Designing an antibody Fv against an Smr domain-containing protein

The target was an Smr domain-containing protein from Bacillota: MKNYRVVNLELTLPAVRDMPERITREVRQARAHQIRVIKFIHGYGSTGRGGKLRLAVRQTLIRAAQAGQIACCIPGEKLSIFDADTQRALRLCDELRRDPDLDRHNNGVTIVVL

The starting Fv had a heavy chain (HC) and a light chain (LC), each numbered sequentially: VH: QVQLQESGPGLVKPSETLSLTCTVSGFSITGDFWHWVRQAPGKGLEWLGVILDPDLQHYNTPFTSRLTISVDTSKNQFSLKLSSVTAADTAVYYCARQEYSYLDHWGQGTLVTVSS VL: EIVLTQSPDFQSVTPKEKVTITCRASQSSPTRIHWYQQKPDQSPKLLIKHTNELASGIPSRFSGSGSGTDFTLTINSLEAEDAATYYCQQVSRYTITFGQGTKLEIK

In silico complex, binder last:
Amino acid sequence: MKNYRVVNLELTLPAVRDMPERITREVRQARAHQIRVIKFIHGYGSTGRGGKLRLAVRQTLIRAAQAGQIACCIPGEKLSIFDADTQRALRLCDELRRDPDLDRHNNGVTIVVL
Amino acid sequence: QVQLQESGPGLVKPSETLSLTCTVSGFSITGDFWHWVRQAPGKGLEWLGVILDPDLQHYNTPFTSRLTISVDTSKNQFSLKLSSVTAADTAVYYCARQEYSYLDHWGQGTLVTVSS
Amino acid sequence: EIVLTQSPDFQSVTPKEKVTITCRASQSSPTRIHWYQQKPDQSPKLLIKHTNELASGIPSRFSGSGSGTDFTLTINSLEAEDAATYYCQQVSRYTITFGQGTKLEIK
């Protein structure tokens, strides 16, 4: 069954100010479709725009975790087989095991465990 | 009470394949990370690799061309095959279970000697 | 790749003395070190996890400390049963790295 979703925010060229609403909508839709793990691609970027997307995405997800709306979020630079939250995500999601960002310290992604 | 037990031939000829099995009891193998570590006589610990399942395994760089780690969930076992062995592969081989970023349970170890 | 260098390689010690073993990482990443005890002809045994947390069943005479690249294992009043080889360990990316070991013997 499909329980992994990748959302590439860089491909849609969104305004940074719209990220809190966009992220909240993506999480709500993923939950409604029984998705267990989401990878957001927001960039890290020397362009500054990727850095602002990263900040907006991660601030929104931290608030969602504090509100109990998601189980946790995992910065891509902490996405490691030795990280407890990553181990939880890997037990929930077979597709993450083959994801090219696992163990790569990719600052441009954030993983959400629902 | 997780218990791990290594098994396999104690003597392997040069150029052949060293093959070991770790039997896990008291706990299901599924969903956890399992490791092989070896120790040459009088030497330190050397990490060989880790497996979660057929889609996720990693090997220490010197062994990437010779080492295969596999899992058999029906027998609650995981295995090591090291091809083209030499005397340098003589060691005690340990299997171990990962908790967080450390190894909390170890097998008793099995000595494998590579000799003609 | 991260290299862990322990010091000393070997130490002959008297019971009831305080013993200090150091582990130095070649670079700071990750921030946590684990320690193992290996008695002669036995498997390694987890001693300290997460730099300073005793593993289950480990006597309080053992302690760990450190941060960055410099870490210390302390045995506050050595007992004869503590004669063993001690290894520090950390992770990097998907690999486990051990220090070269420190052997303690009783005088």

Every binding outcome here was computed from the interface of a predicted structure, and nothing was measured.

The first step was HC S101I, at a CDR-H3 serine that rested against target F82. The prediction was that binding went sharply down. No reliable complex emerged, so we can only suspect that the branched isoleucine crowded this spot. The starting design remained the parent sequence.

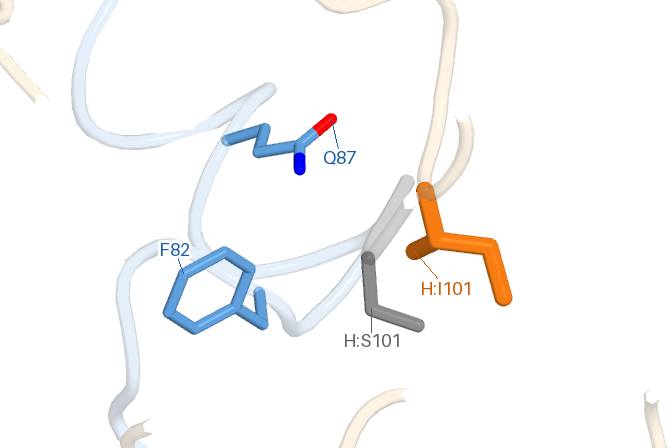
HC S101I is shown with target F82 and Q87, with the old side chain gray, the new one orange and the target residues blue. Throughout, dashed lines are the polar contacts of just the one model drawn; some don't hold up in repeat predictions, and the text doesn't count them.

Next came HC F33Y with LC Y94V. The CDR-H1 phenylalanine touched target I81 and L90, and the CDR-L3 tyrosine touched target I81 and D103. Predicted binding was far worse than that of the parent sequence. The variant could not be placed with confidence, and neither substitution could be singled out.

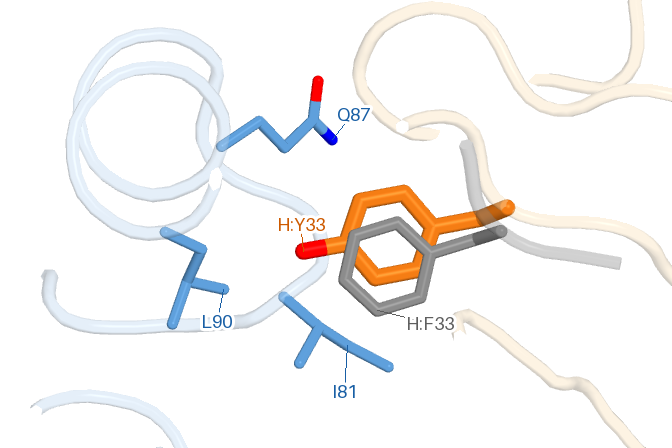
HC F33Y is shown with target I81, Q87 and L90.

HC Y100V replaced a CDR-H3 tyrosine that lay against target A84 and made a backbone hydrogen bond to target Q87. As a result, predicted affinity increased, and this became the parent sequence. Valine kept the hydrogen bond and gave up the A84 contact. Perhaps the backbone mattered most here and a smaller side chain fitted more easily, but no new contact explained the gain.

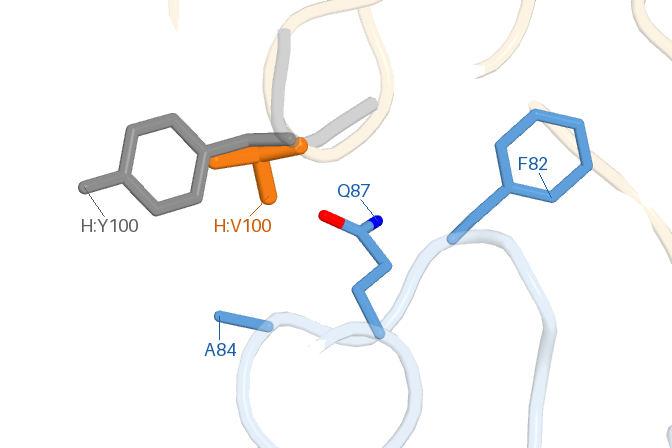
HC Y100V is shown with target F82, A84 and Q87.

The following step paired HC G31E with HC D53S. The glycine made a backbone hydrogen bond to target R91, and the CDR-H2 aspartate formed a salt bridge with target R97. Modelled affinity was compromised, and the pair was dropped. Glutamate kept the R91 bond and took over the bridge, while serine made a backbone hydrogen bond to R97. HC F33 lost touch with target L90, so relocating the charge may have disturbed nearby packing.

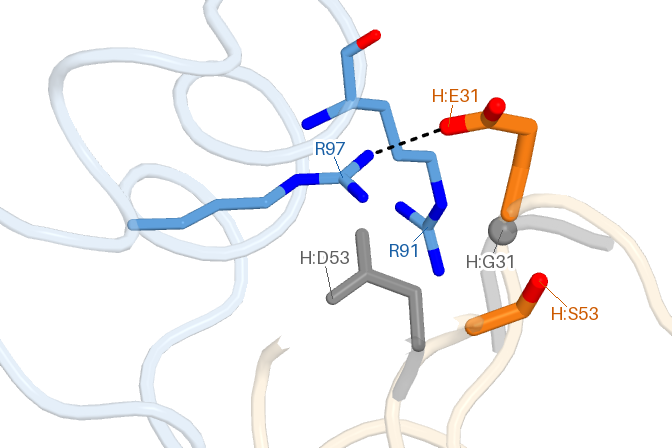
HC G31E and HC D53S are shown with target R91 and R97.

HC D32E lengthened a CDR-H1 acid that was salt-bridged to target R91. It made predicted binding little different and was not kept. The bridge survived, suggesting that the flexible arginine could meet either acid.

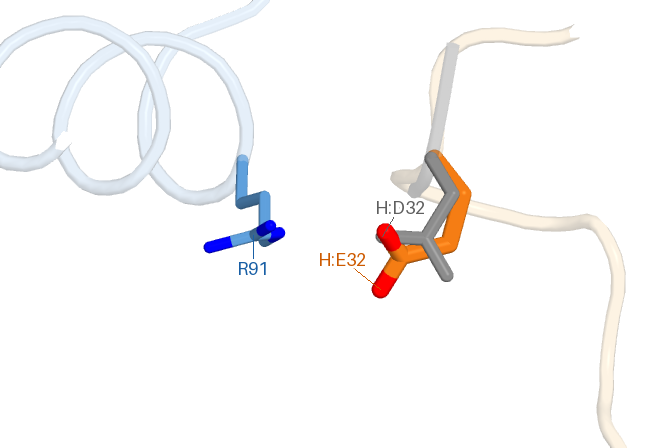
HC D32E is shown with target R91.

Then came LC E53Q, at a CDR-L2 position with no steady target contact, and LC Y94G, which removed the ring beside target I81 and D103. The computed call was that binding went up, and both joined the parent sequence. Glutamine still made no lasting contact, while glycine formed a backbone hydrogen bond to D103. HC L56 and HC H58 now reached I81, and LC R93 moved its hydrogen bond from the backbone of target D103 to that of R104, escaping that arginine's like charge. Glycine may have allowed a closer approach, though neither substitution was tested alone.

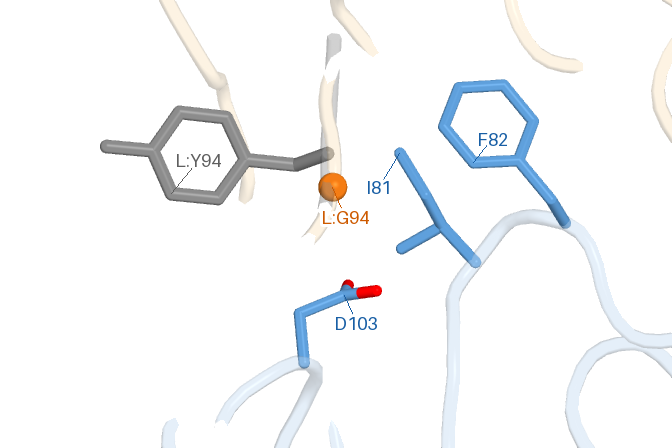
LC Y94G is shown with target I81, F82 and D103.

HC S101I was tried again in this background, where the serine still touched target F82. Predicted binding was far worse than that of the parent sequence. Isoleucine did contact F82, but LC R93 lost its bond to the target R104 backbone. Accommodating the branch may have shifted the neighboring loops.

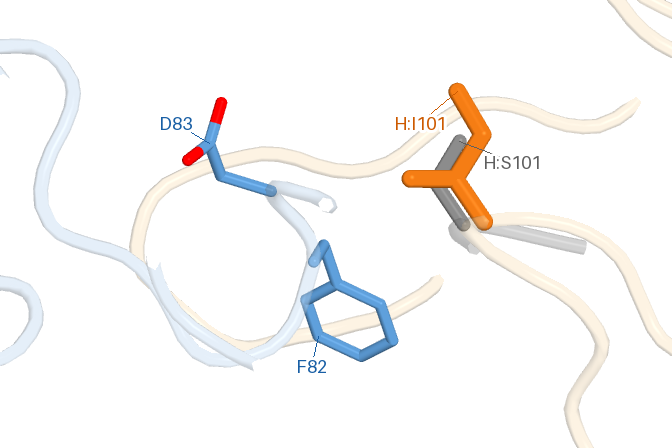
HC S101I is shown with target F82 and D83.

HC F33Y was then combined with HC H58Y. Both original residues touched target I81, and the CDR-H2 histidine also met target D103. With these substitutions, expected affinity decreased, and the parent sequence stood. HC Y33 added contact with target Q87, and HC Y58 hydrogen-bonded to D103. However, HC D55 lost its packing against target R98, as did HC L56 against target L90, and those losses may have outweighed the gains.

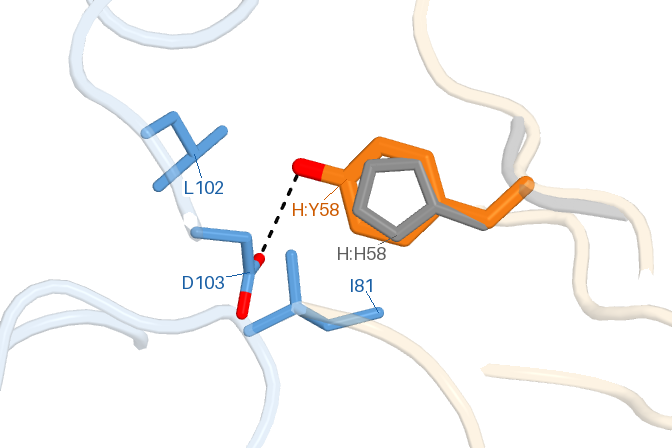
HC H58Y is shown with target I81, L102 and D103.

The next step joined HC L52F to LC V91G. The CDR-H2 leucine lay against target R97, and the CDR-L3 valine against target F82. Predicted affinity improved, and both were carried forward. Phenylalanine spanned target L90, R91 and R97, and HC F33 regained L90. Glycine only grazed F82, HC H35 and HC H58 eased away from the target, and LC R93 lost its hydrogen bond. A broad ring covering leucine and the arginines' hydrocarbon stems plausibly paid for those losses, although the two substitutions were not separated.

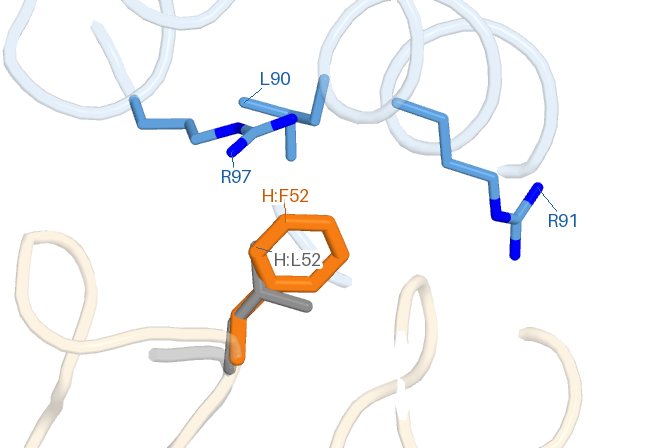
HC L52F is shown with target L90, R91 and R97.

HC H58L replaced a histidine that by now only brushed target I81 and D103. It left computed binding about the same and was not adopted. Leucine settled against I81 while HC L56 lost that contact, apparently an even trade.

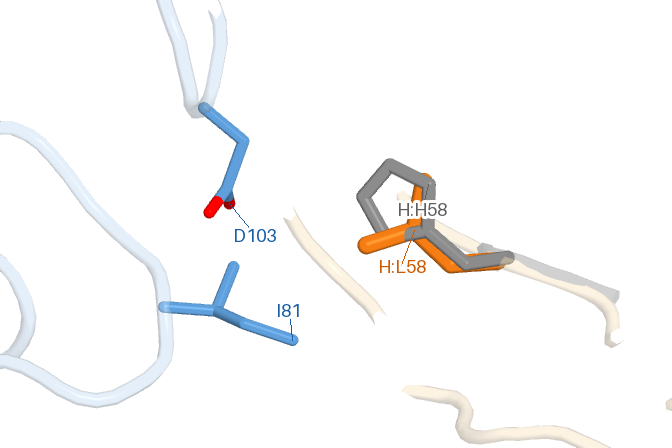
HC H58L is shown with target I81 and D103.

HC F33Q and HC V100S came together. The phenylalanine touched target I81, Q87 and L90, and the valine held the backbone hydrogen bond to Q87. The prediction was that binding fell steeply. There was no trustworthy structure to inspect, but making both positions polar probably removed useful hydrophobic surface.

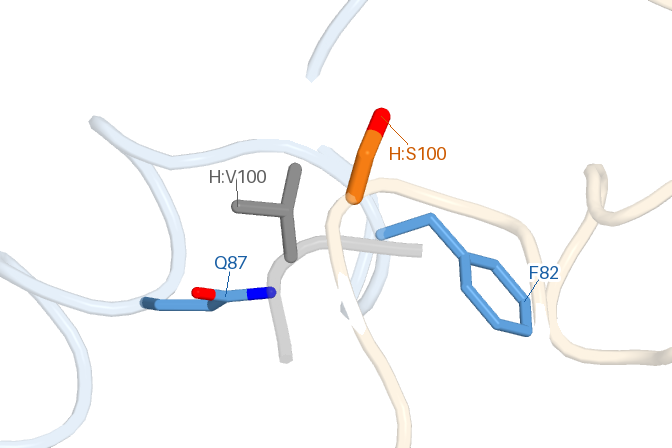
HC V100S is shown with target F82 and Q87.

Next were HC L56F and LC T95S. The CDR-H2 leucine sat among target I81, L90 and L102, while the CDR-L3 threonine skimmed target F82. Modelled binding was worse than that of the parent sequence. Serine remained peripheral, phenylalanine exchanged L90 for target R97, and HC D55 lost its packing and salt bridge with target R98. The larger ring may have displaced its acidic neighbor.

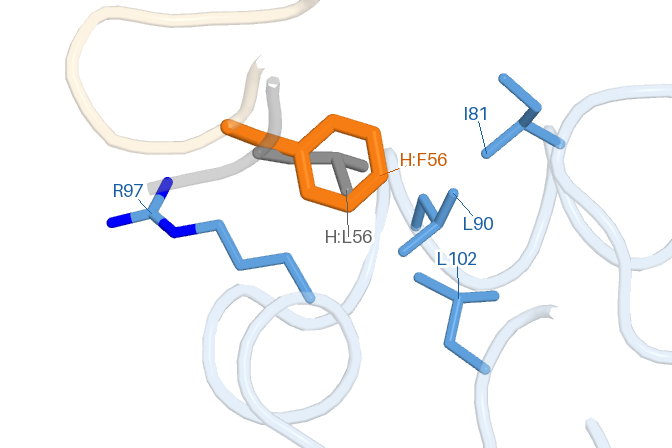
HC L56F is shown with target I81, L90, R97 and L102.

HC S101Y returned to the serine beside target F82. As a result, predicted affinity decreased, and serine stayed. Tyrosine kept the F82 contact, but HC V100 traded its hydrogen bond to target Q87 for contacts with target D83 and A84, and HC L56 left target I81. Like isoleucine, tyrosine seemed to force adjustments that the small serine avoided.

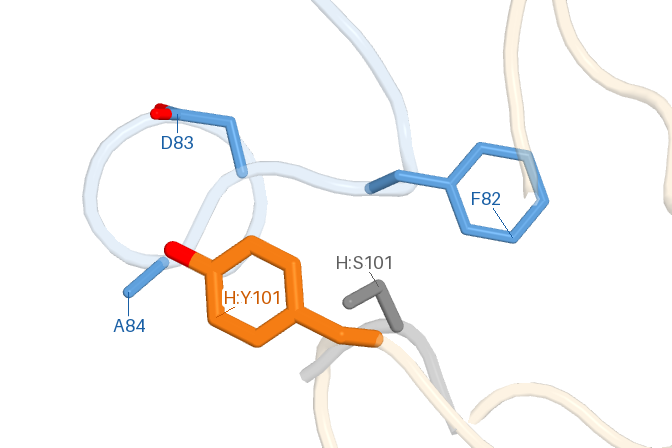
HC S101Y is shown with target F82, D83 and A84.

HC Q98M was paired with LC G91A. The CDR-H3 glutamine hydrogen-bonded to the backbone of target I81 and leaned on target F82, which the glycine scarcely reached. Predicted affinity was essentially unaltered, and the parent sequence was retained. Both new side chains met F82, while the hydrogen bond disappeared and HC F33 lost target L90. Added nonpolar contact may have balanced the losses.

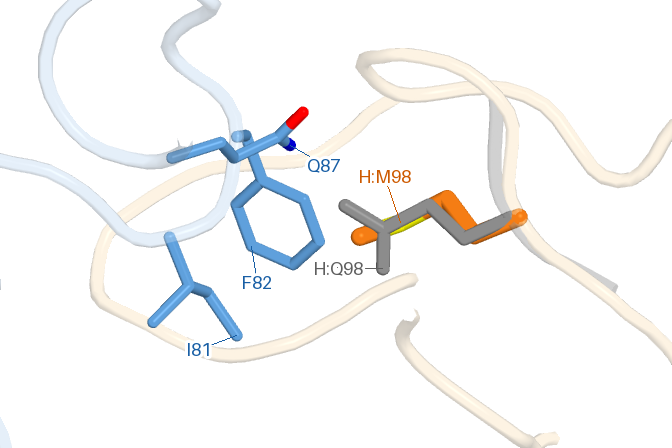
HC Q98M is shown with target I81, F82 and Q87.

HC F33R, on its own, replaced the ring lying across target I81, Q87 and L90. It made predicted binding much weaker and gave no dependable complex. A charged side chain probably suited this largely hydrophobic patch poorly.

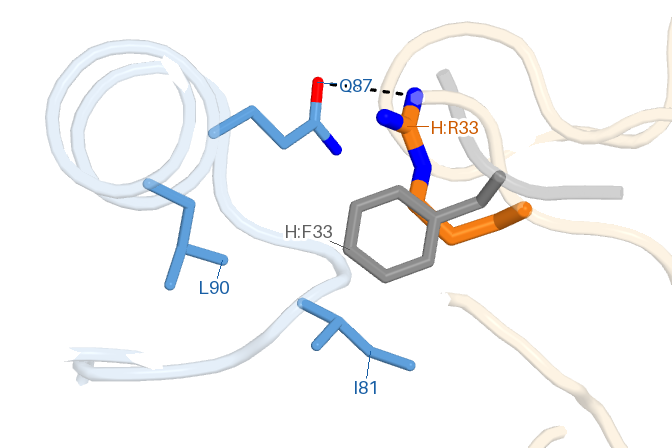
HC F33R is shown with target I81, Q87 and L90.

HC F33V with HC F52D changed that same ring and the one covering target L90, R91 and R97. The computed call was that binding went far down. No convincing placement was found. The nearby arginines might seem to invite an aspartate, but its charge apparently could not make up for losing two rings.

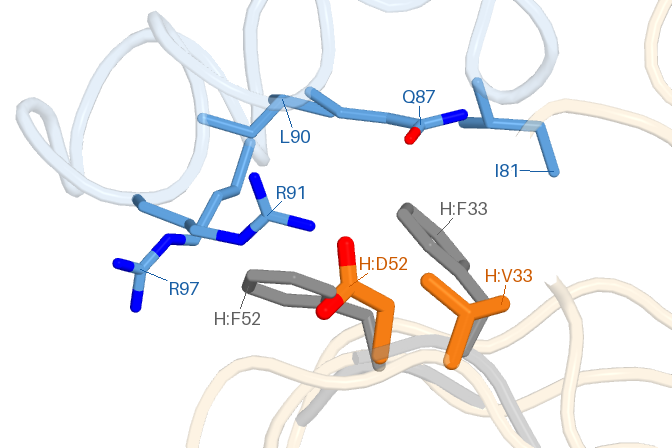
HC F52D and HC F33V are laid onto the parent sequence's pose, with target I81, Q87, L90, R91 and R97.

HC F33L with HC F52Y varied the same two rings, which shared target L90. Predicted binding was worse than that of the parent sequence. Leucine kept target I81 and Q87 but missed L90. Tyrosine hydrogen-bonded to the L90 backbone but lost target R91, while HC D53 gained packing against target R97. The new contacts seemingly did not repay the reduced coverage.

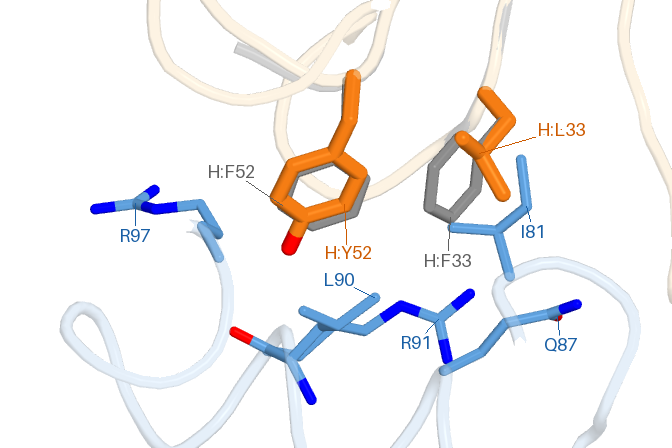
HC F52Y and HC F33L are shown with target I81, Q87, L90, R91 and R97.

The best design carried HC L52F, HC Y100V, LC E53Q, LC V91G and LC Y94G, and was predicted, with a confidently modelled interface, to bind far better than the start: VH: QVQLQESGPGLVKPSETLSLTCTVSGFSITGDFWHWVRQAPGKGLEWLGVIFDPDLQHYNTPFTSRLTISVDTSKNQFSLKLSSVTAADTAVYYCARQEVSYLDHWGQGTLVTVSS VL: EIVLTQSPDFQSVTPKEKVTITCRASQSSPTRIHWYQQKPDQSPKLLIKHTNQLASGIPSRFSGSGSGTDFTLTINSLEAEDAATYYCQQGSRGTITFGQGTKLEIK

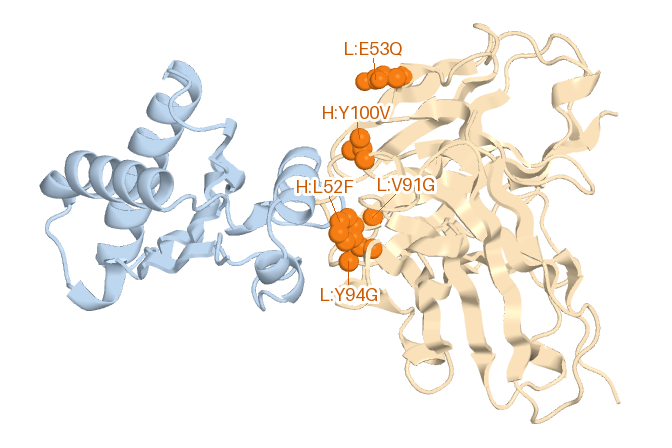
The whole final complex is shown with the target pale blue, the binder pale orange and the side chains that differ from the start as orange spheres.

So what did this target want? The predictions favored phenylalanines at HC 33 and HC 52 and leucine at HC 56, together covering target I81, L90 and L102. They favored acids at HC 32, HC 53 and HC 55, facing the helical target residues R91, R97 and R98, with either acid serving at HC 32.

Around target F82, the favored design had a small serine at HC 101, supported by HC Q98 and LC I96. Compact residues, valine at HC 100 and glycine at LC 94, made backbone hydrogen bonds to target Q87 and D103. The predictions argued against bulk at HC 101, against replacing HC F33, and against adding a local contact at the expense of neighboring packing or salt bridges.